Q: What chemical problem does this site on the Abi-like protein from Fusobacteriales pose?

A: A binder must cover exposed, greasy helical surface while accommodating many charged side chains, most of them positive. The candidate is a 67-residue minibinder with two helices joined by an acidic loop. All structures and binding effects here are computed, not measured.

Q: What are the sequences?

Target, possibly one domain of the protein: MIMVRDEFLTFKEQVKLFKDRGMIITDEEKAEKVLQFINYYKLKECSLPYFKNGQYIQDITFDEILTRFYENKNLRINLLRLTEKVEISLKTKFSYLIGEKFGAYGYLDFYK

Starting binder: SLLPALKFVIQILSSYLRYQRRILAAAAEDEDDEDDVGDDFDDETKQLLRLLRRLERWYPLIKAIES

Structure prediction before any mutation:
């Protein structure tokens, strides 16, 4: 259950709201179960490219929006993992190059 | 060199975040949308933005030290 326009909506009412706006939902019981685990506003955010003038266009379905939600989630996870690998490499290379440059200069200052 | 890989990741993150920003901006302009999702990134997307900004600071440092 969530607040929408300062009104508390059940999961069934959230499904009705999507349908009333033109989203095609063939399995409403599944949609209600999904909304228990995925916040209404998160799914609406994924649906925004198909939302014009208060109505869903292109015969968009709930299942397509759900697929877009997981595709976007997976993309974020993969971007985080890629960034982590690159940053680890950057830290390693930076530490090595700093040690090489400043270690070499410090060594050359020694006098026998 | 790490610069091509770093530039590539910066470009990908920038493109993703720019697209997400455009989606939120378009939604904020829809006057018929009574349950607006807002125009701010969620926490997960903000994490990516912070990572992008951190990588952008790495770029000139790596470029300087590799030269």
């Amino acid at each position: 259950m969530i607040m929408v326009r300062d009104e508390f909506l059940t999961f069934k009412e959230q499904v009705k709201l999507f349908k009333d706006r033109g989203m095609i939902i063939t399995d409403e019981e599944k949609a209600e179960k999904v909304l228990q685990f995925i916040n209404y506003y998160k799914l609406k955010e994924c649906s925004l490219p198909y939302f014009k003038n208060g109505q869903y266009i292109q015969d968009i379905t709930f299942d397509e929006i759900l697929t877009r939600f997981y595709e976007n989630k997976n993309l974020r996870i993969n971007l985080l993992r890629l960034t982590e690998k690159v940053e680890i490499s950057l830290k390693t290379k930076f530490s090595y190059l700093i040690g090489e440059k400043f270690g070499a200069y410090g060594y050359l200052d020694f006098y026998k | 060199s790490l610069l091509p890989a770093l530039k590539f990741v910066i470009q990908i993150l920038s493109s993703y975040l720019r697209y997400q920003r455009r989606i939120l901006a378009a939604a904020a302009e829809d006057e018929d949308d009574e349950d607006d999702v807002g125009d701010d990134f969620d926490d997960e997307t903000k994490q990516l933005l912070r990572l992008l900004r951190r990588l952008e600071r790495w770029y000139p440092l790596i470029k300087a030290i590799e030269s």

Each mutant is built on the best binder so far, the working design. Is binding gained or reduced with Asp33 to Phe?

A: Gained, the model predicts. This loop aspartate pairs with target Lys44 and touches Phe51, whereas phenylalanine lies against target Tyr41, Lys44 and Glu45. Binder Asp30 takes up a salt bridge to Lys44, so the loop plausibly adds nonpolar contact while keeping its charge pairing. Phe33 enters the working design.

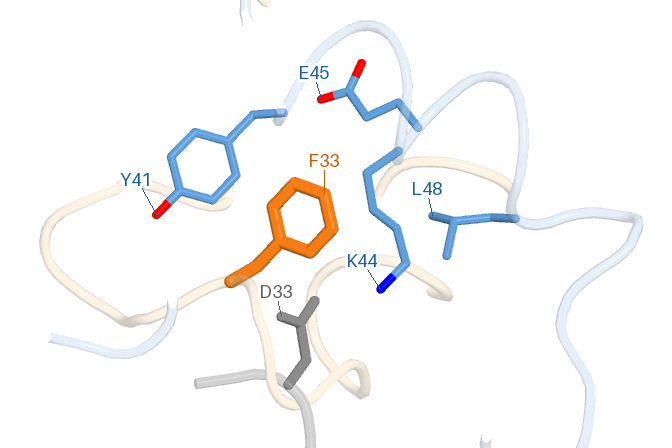
Asp33 to Phe beside target Tyr41, Lys44, Glu45 and Leu48, with the old side chain gray, the new one orange and target residues blue. These views use one predicted model apiece and draw its polar contacts as dashes; a bond that most other predictions lack is treated as absent in the text.

Q: Do Leu6 to Phe and Asp42 to Phe together favour binding or disfavour it?

A: They strongly disfavour it in the prediction. In the first helix, Phe6 keeps leucine's contact with target Leu90 and adds Val86. In the loop, Phe42 trades a salt bridge with target Lys42 for contact and a backbone hydrogen bond with Glu45. The whole binder shifts, and either mutation could be responsible.

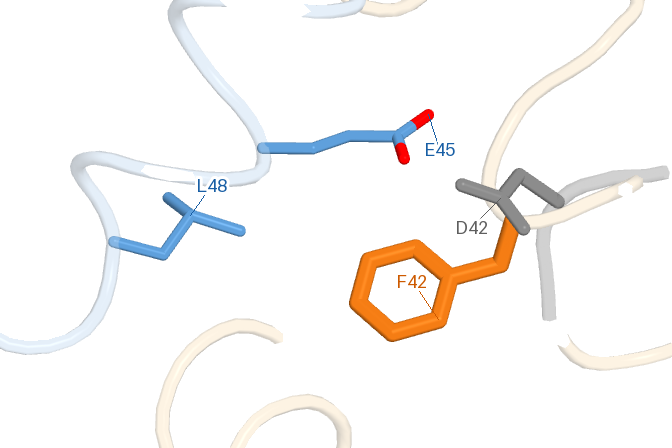
Asp42 to Phe, with target Glu45 and Leu48.

Q: Is the Asp40 to Ser mutant predicted to improve on the working design?

A: No, it is roughly equal. Neither side chain at this loop position holds a lasting contact with the target, which may explain the indifference. The working design keeps aspartate.

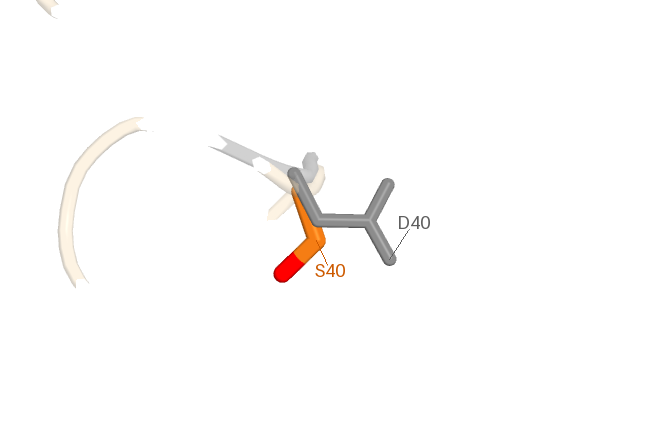
Asp40 to Ser, with no target residue near enough to draw.

Q: Is the binder worse after Asp32 to Asn and Phe33 to Leu?

A: Yes, it is predicted to bind worse. In the working design, Asp32 forms salt bridges with target Arg5, Arg21 and Lys44 and a hydrogen bond with Tyr40. Neutral asparagine only grazes the arginines. Leu33 keeps target Lys44 but loses Tyr41 and Glu45. Lost charge and lost ring surface could both matter.

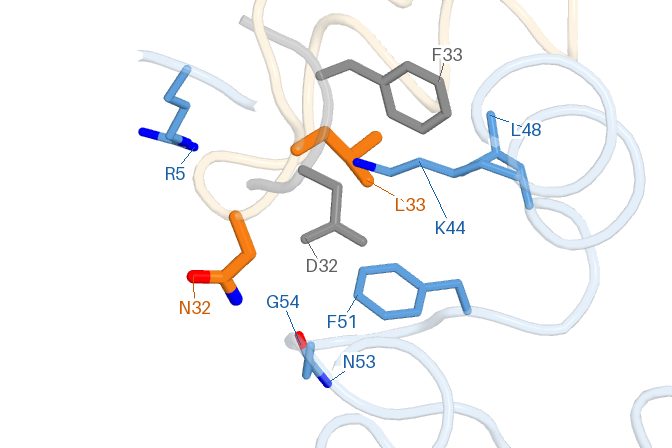
Asp32 to Asn and Phe33 to Leu, with target Arg5, Lys44, Leu48 and Phe51.

Q: Tell me if Trp58 to Phe compromises binding.

A: Yes, predicted binding is compromised. From the second helix, tryptophan hydrogen-bonds to target Glu87 and rests against Leu90, Lys91 and Phe94. Phenylalanine is smaller, lacks the ring NH and just brushes Leu90. This spot seems to need the indole's reach, its hydrogen bond, or both.

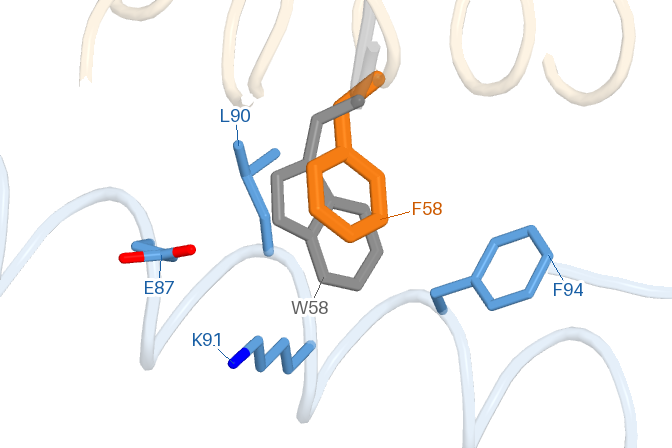
Trp58 to Phe, with target Glu87, Leu90, Lys91 and Phe94.

Q: Estimate whether Leu2 to Ala with Ile23 to Val improves, impairs or maintains binding.

A: It likely impairs it, by prediction. Both shorten side chains in the first helix. Leu2 covers target Ser89, Leu90 and Lys93, while alanine scarcely reaches Leu90. Val23 retains target Glu45 but gives up Pro49. Less buried surface is a reasonable explanation, though the cost cannot be divided between them.

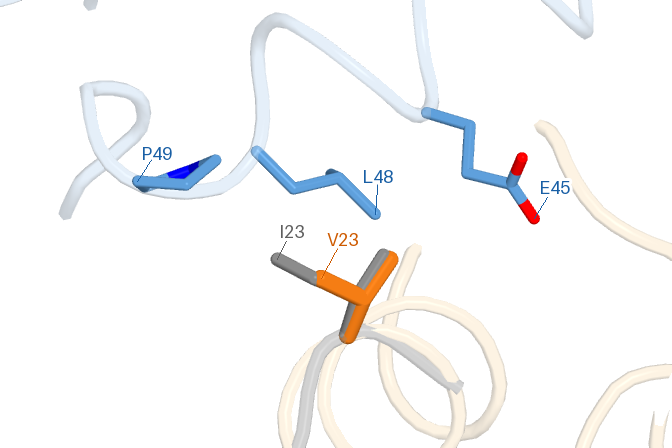
Ile23 to Val, with target Glu45, Leu48 and Pro49.

Q: Is binding gained or reduced with Asp42 to Arg?

A: Reduced, as modelled. The salt bridge to target Lys42 disappears, and arginine finds no stable partner. Binder Tyr16 also loses its hydrogen bond to target Asn72. Like Phe42, arginine removes an acid that complements a basic surface, and it may add repulsion.

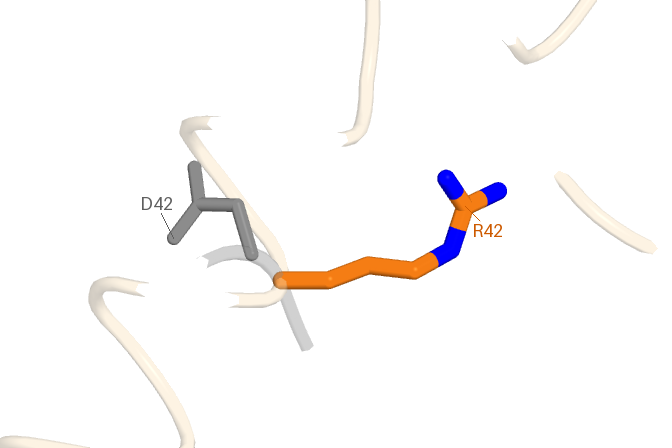
Asp42 to Arg, with no target residue within drawing range.

Q: Do Asp32 to Gly and Gln47 to Glu favour binding or disfavour it?

A: The pair is predicted to disfavour it. Glycine abandons the aspartate's network with target Arg5, Arg21, Tyr40 and Lys44. In the second helix, Glu47 touches target Leu80 just as glutamine does. That makes Asp32 the likelier source of the loss, consistent with the asparagine mutant, although neither tests it alone.

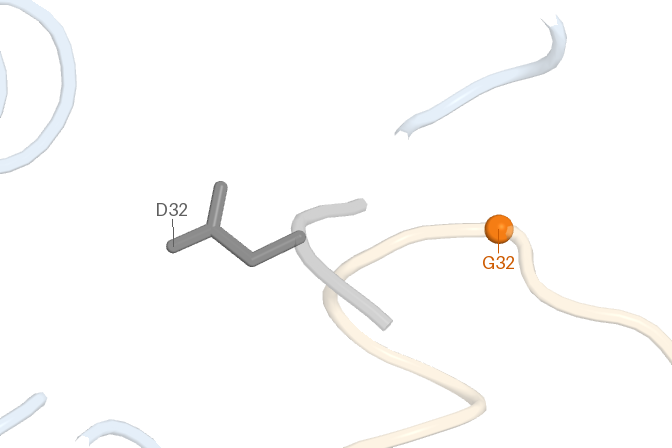
Asp32 to Gly, with no target residue close enough to show.

Q: Is Tyr16 to Asp predicted to be an improvement?

A: No, the two are about level. Tyrosine, in the first helix, hydrogen-bonds to target Asn72 and lies against Leu75 and Leu79. Aspartate loses those leucines but keeps a hydrogen bond to Asn72 and gains a salt bridge with target Arg76. Charge pairing apparently makes up for lost packing. Tyr16 stays.

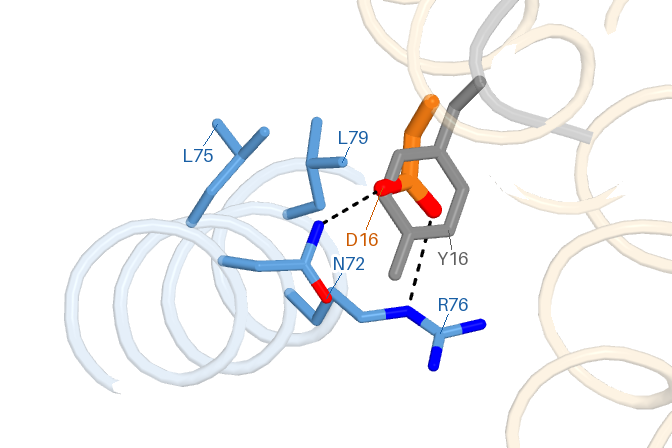
Tyr16 to Asp, with target Asn72, Leu75, Arg76 and Leu79.

Q: Is the binder worse after Leu6 to Ser and Leu55 to Val?

A: No, it is expected to bind about the same. Ser6 still touches target Leu90, while position 55, in the second helix, moves from target Thr83 to Glu87. Binder Tyr16 and Trp58 lose their hydrogen bonds, but Leu61 and Ile65 gain contact with target Phe94, perhaps compensating. Neither mutation is kept.

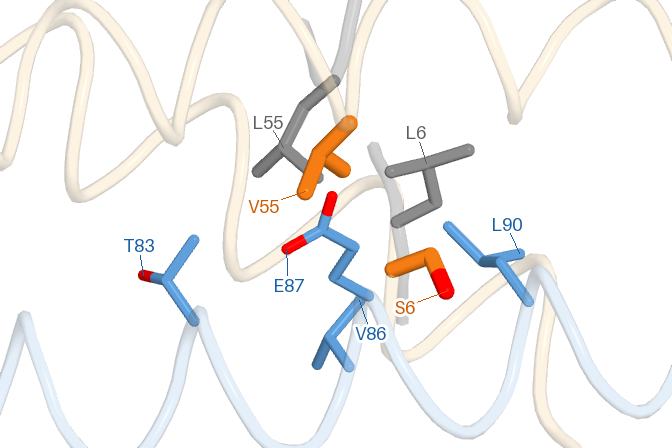
Leu55 to Val and Leu6 to Ser, with target Thr83, Val86, Glu87 and Leu90.

Q: Tell me if Asp30 to Ala with Ile65 to Val compromises binding.

A: Yes, the prediction is weaker. Ala30 cannot form the salt bridge to target Lys44 and hardly meets Leu48. Near the end of the second helix, Val65 keeps target Leu97 and Ile98 and adds Phe94, but loses the backbone hydrogen bond to Lys101. Either lost polar link could contribute.

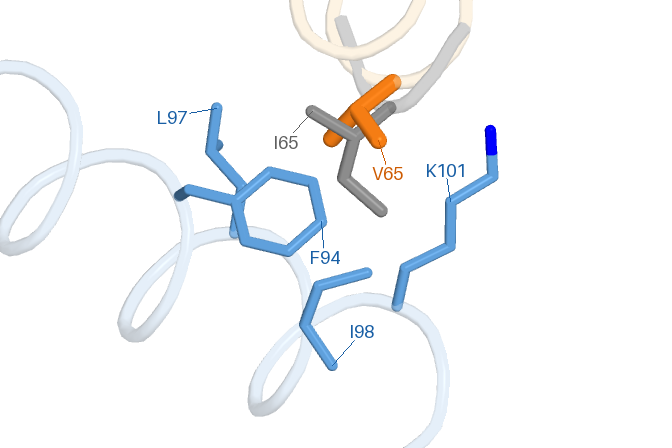
Ile65 to Val, with target Phe94, Leu97, Ile98 and Lys101.

Q: Estimate whether Phe41 to Val with Glu44 to Asp improves, impairs or maintains binding.

A: It likely improves it, according to the model. Loop position 41 makes no persistent target contact with either side chain. In the second helix, Asp44 retains glutamate's contact with target Arg76 and adds Leu80. Nearby, binder Asp42 gains a salt bridge to Arg76, and Asp40 a backbone hydrogen bond to target Lys42. The junction of loop and helix may sit more snugly, though neither mutation can be credited alone. Both join Phe33 in the working design.

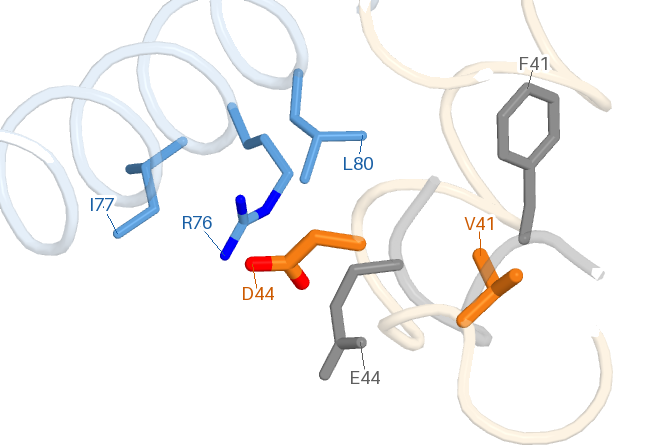
Glu44 to Asp and Phe41 to Val, with target Arg76, Ile77 and Leu80.

Q: Is binding gained or reduced with Asp40 to Ser and Gln47 to Phe?

A: Greatly reduced, in the prediction. Ser40 loses the backbone hydrogen bond to target Lys42, and binder Asp42 loses its salt bridge to that lysine. Phe47 touches target Leu80, as glutamine does. The bulky ring is a suspect, but serine's earlier neutrality does not clear it, because Asp40 now engages the target.

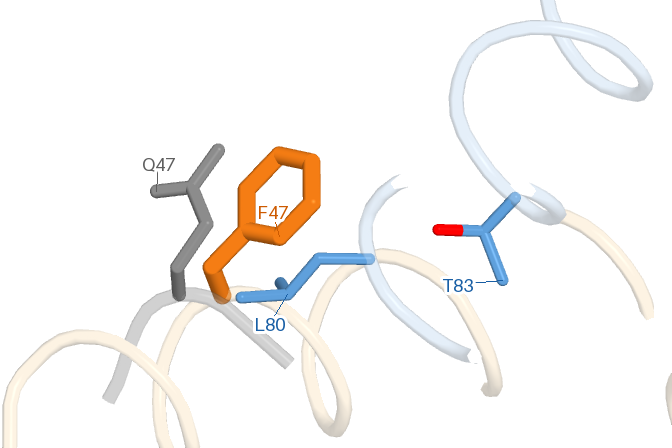
Gln47 to Phe, with target Leu80 and Thr83.

Q: Do Leu6 to Glu and Ile23 to Tyr favour binding or disfavour it?

A: They heavily disfavour predicted binding. Leu6 normally meets target Leu90, and Ile23 meets Glu45 and Pro49. The mutant has no reliable modelled placement, so new contacts cannot explain the result. A charge beside leucine or a ring too large for its space are only possibilities.

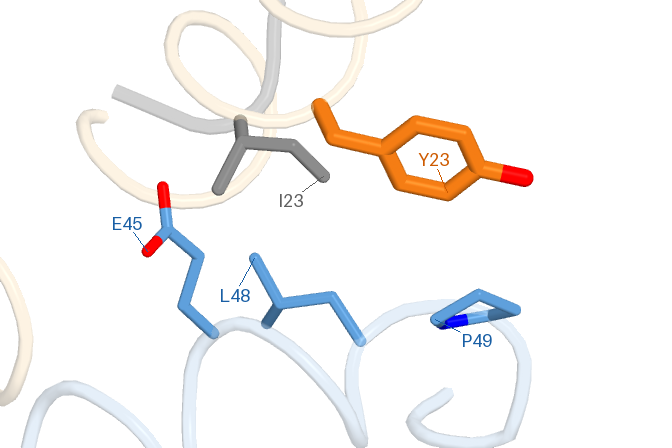
Ile23 to Tyr, with target Glu45, Leu48 and Pro49.

Q: Is Leu6 to Glu with Asp30 to Leu predicted to be an improvement?

A: No, a large step backward. Glu6 leaves target Leu90, touching Val86 and hydrogen-bonding to Ser89. Leu30 forfeits the salt bridge to target Lys44 and only skims Leu48 and Phe51. Since serine was tolerated at position 6 in another pair, any harm from glutamate may reflect placing a charge against nonpolar surface.

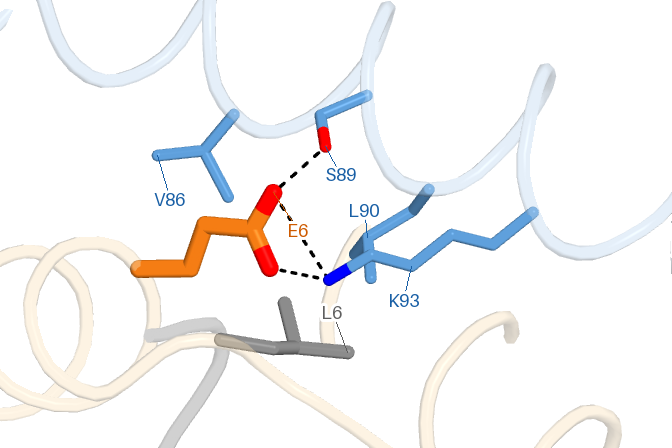
Leu6 to Glu, with target Val86, Ser89, Leu90 and Lys93.

Q: Is the binder worse after Asp30 to Leu and Asp40 to Ser?

A: Yes, computed binding is worse. Leu30 rests against target Lys44 and Phe51 but cannot pair charges, while Ser40 preserves the backbone hydrogen bond to target Lys42. Binder Glu31 also loses its salt bridge with target Arg21. As with alanine, removing the acid at position 30 is a plausible cause. The steeper drop when Leu30 accompanies Glu6 adds suspicion of that glutamate.

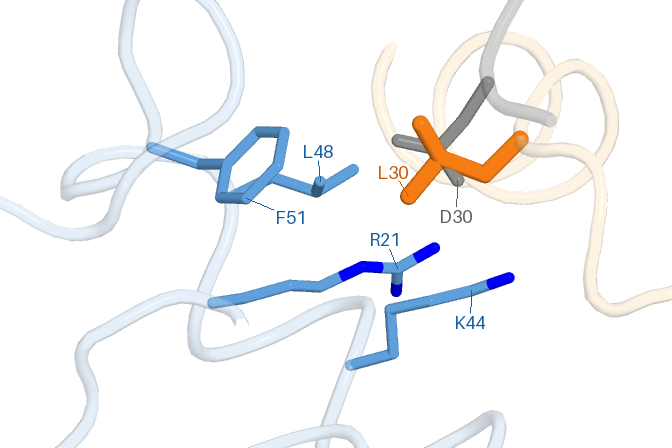
Asp30 to Leu, with target Arg21, Lys44, Leu48 and Phe51.

Q: Tell me if Leu3 to Phe compromises binding.

A: Yes, it is predicted to. Neither residue at this first-helix position stays in touch with the target, so direct contacts do not explain it. Elsewhere, binder Asp42 loses its bridge to target Lys42 and Ile62 leaves target Phe94, suggesting an indirect effect.

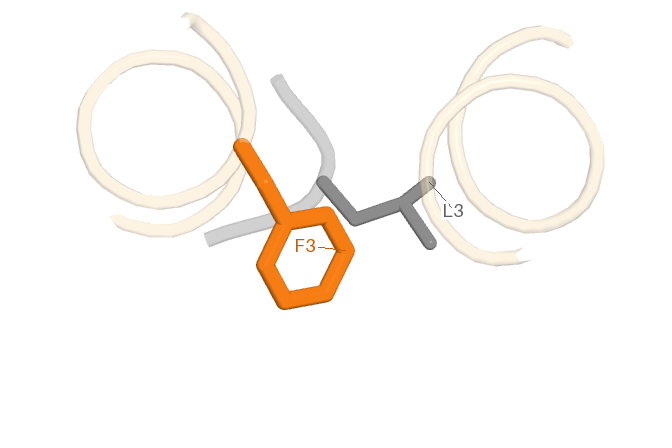
Leu3 to Phe, with no target residue near enough to appear.

Q: Which design comes out best overall?

A: The one carrying Asp33 to Phe, Phe41 to Val and Glu44 to Asp. It has a confidently modelled interface and is predicted to bind better than the starting binder.

Its sequence: SLLPALKFVIQILSSYLRYQRRILAAAAEDEDFEDDVGDDVDDDTKQLLRLLRRLERWYPLIKAIES

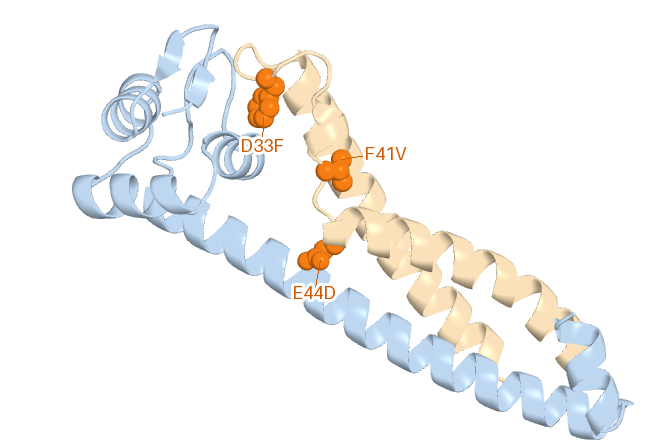
The final complex, with the target pale blue, the binder pale orange and side chains that differ from the start as orange spheres.

Q: What does this target want from a binder?

A: The predictions favor nonpolar helical faces with an acidic loop between them. Binder Leu2, Leu6, Leu13, Leu48, Ile62 and Ile65 cover the stripe from target Leu79 to Ile98, while Ile23 reaches target Pro49. Tryptophan suits position 58, and phenylalanine suits position 33, against target Tyr41. Binder position 16 accepts tyrosine or aspartate beside target Asn72.

Among the acids, the predictions favor Asp30 and Asp32 facing target Lys44 and, for Asp32, Arg21, with Asp42 between target Lys42 and Arg76. Binder Val41 and Asp44 are supported as a pair.

They argue against reversing the charge at binder position 42, shrinking Trp58 to phenylalanine or putting phenylalanine at position 3. On evidence from paired mutations only, they also discourage neutralizing Asp30 or Asp32, trimming Leu2 and Ile23 together, placing glutamate at position 6, and adding rings at positions 6, 23, 42 or 47.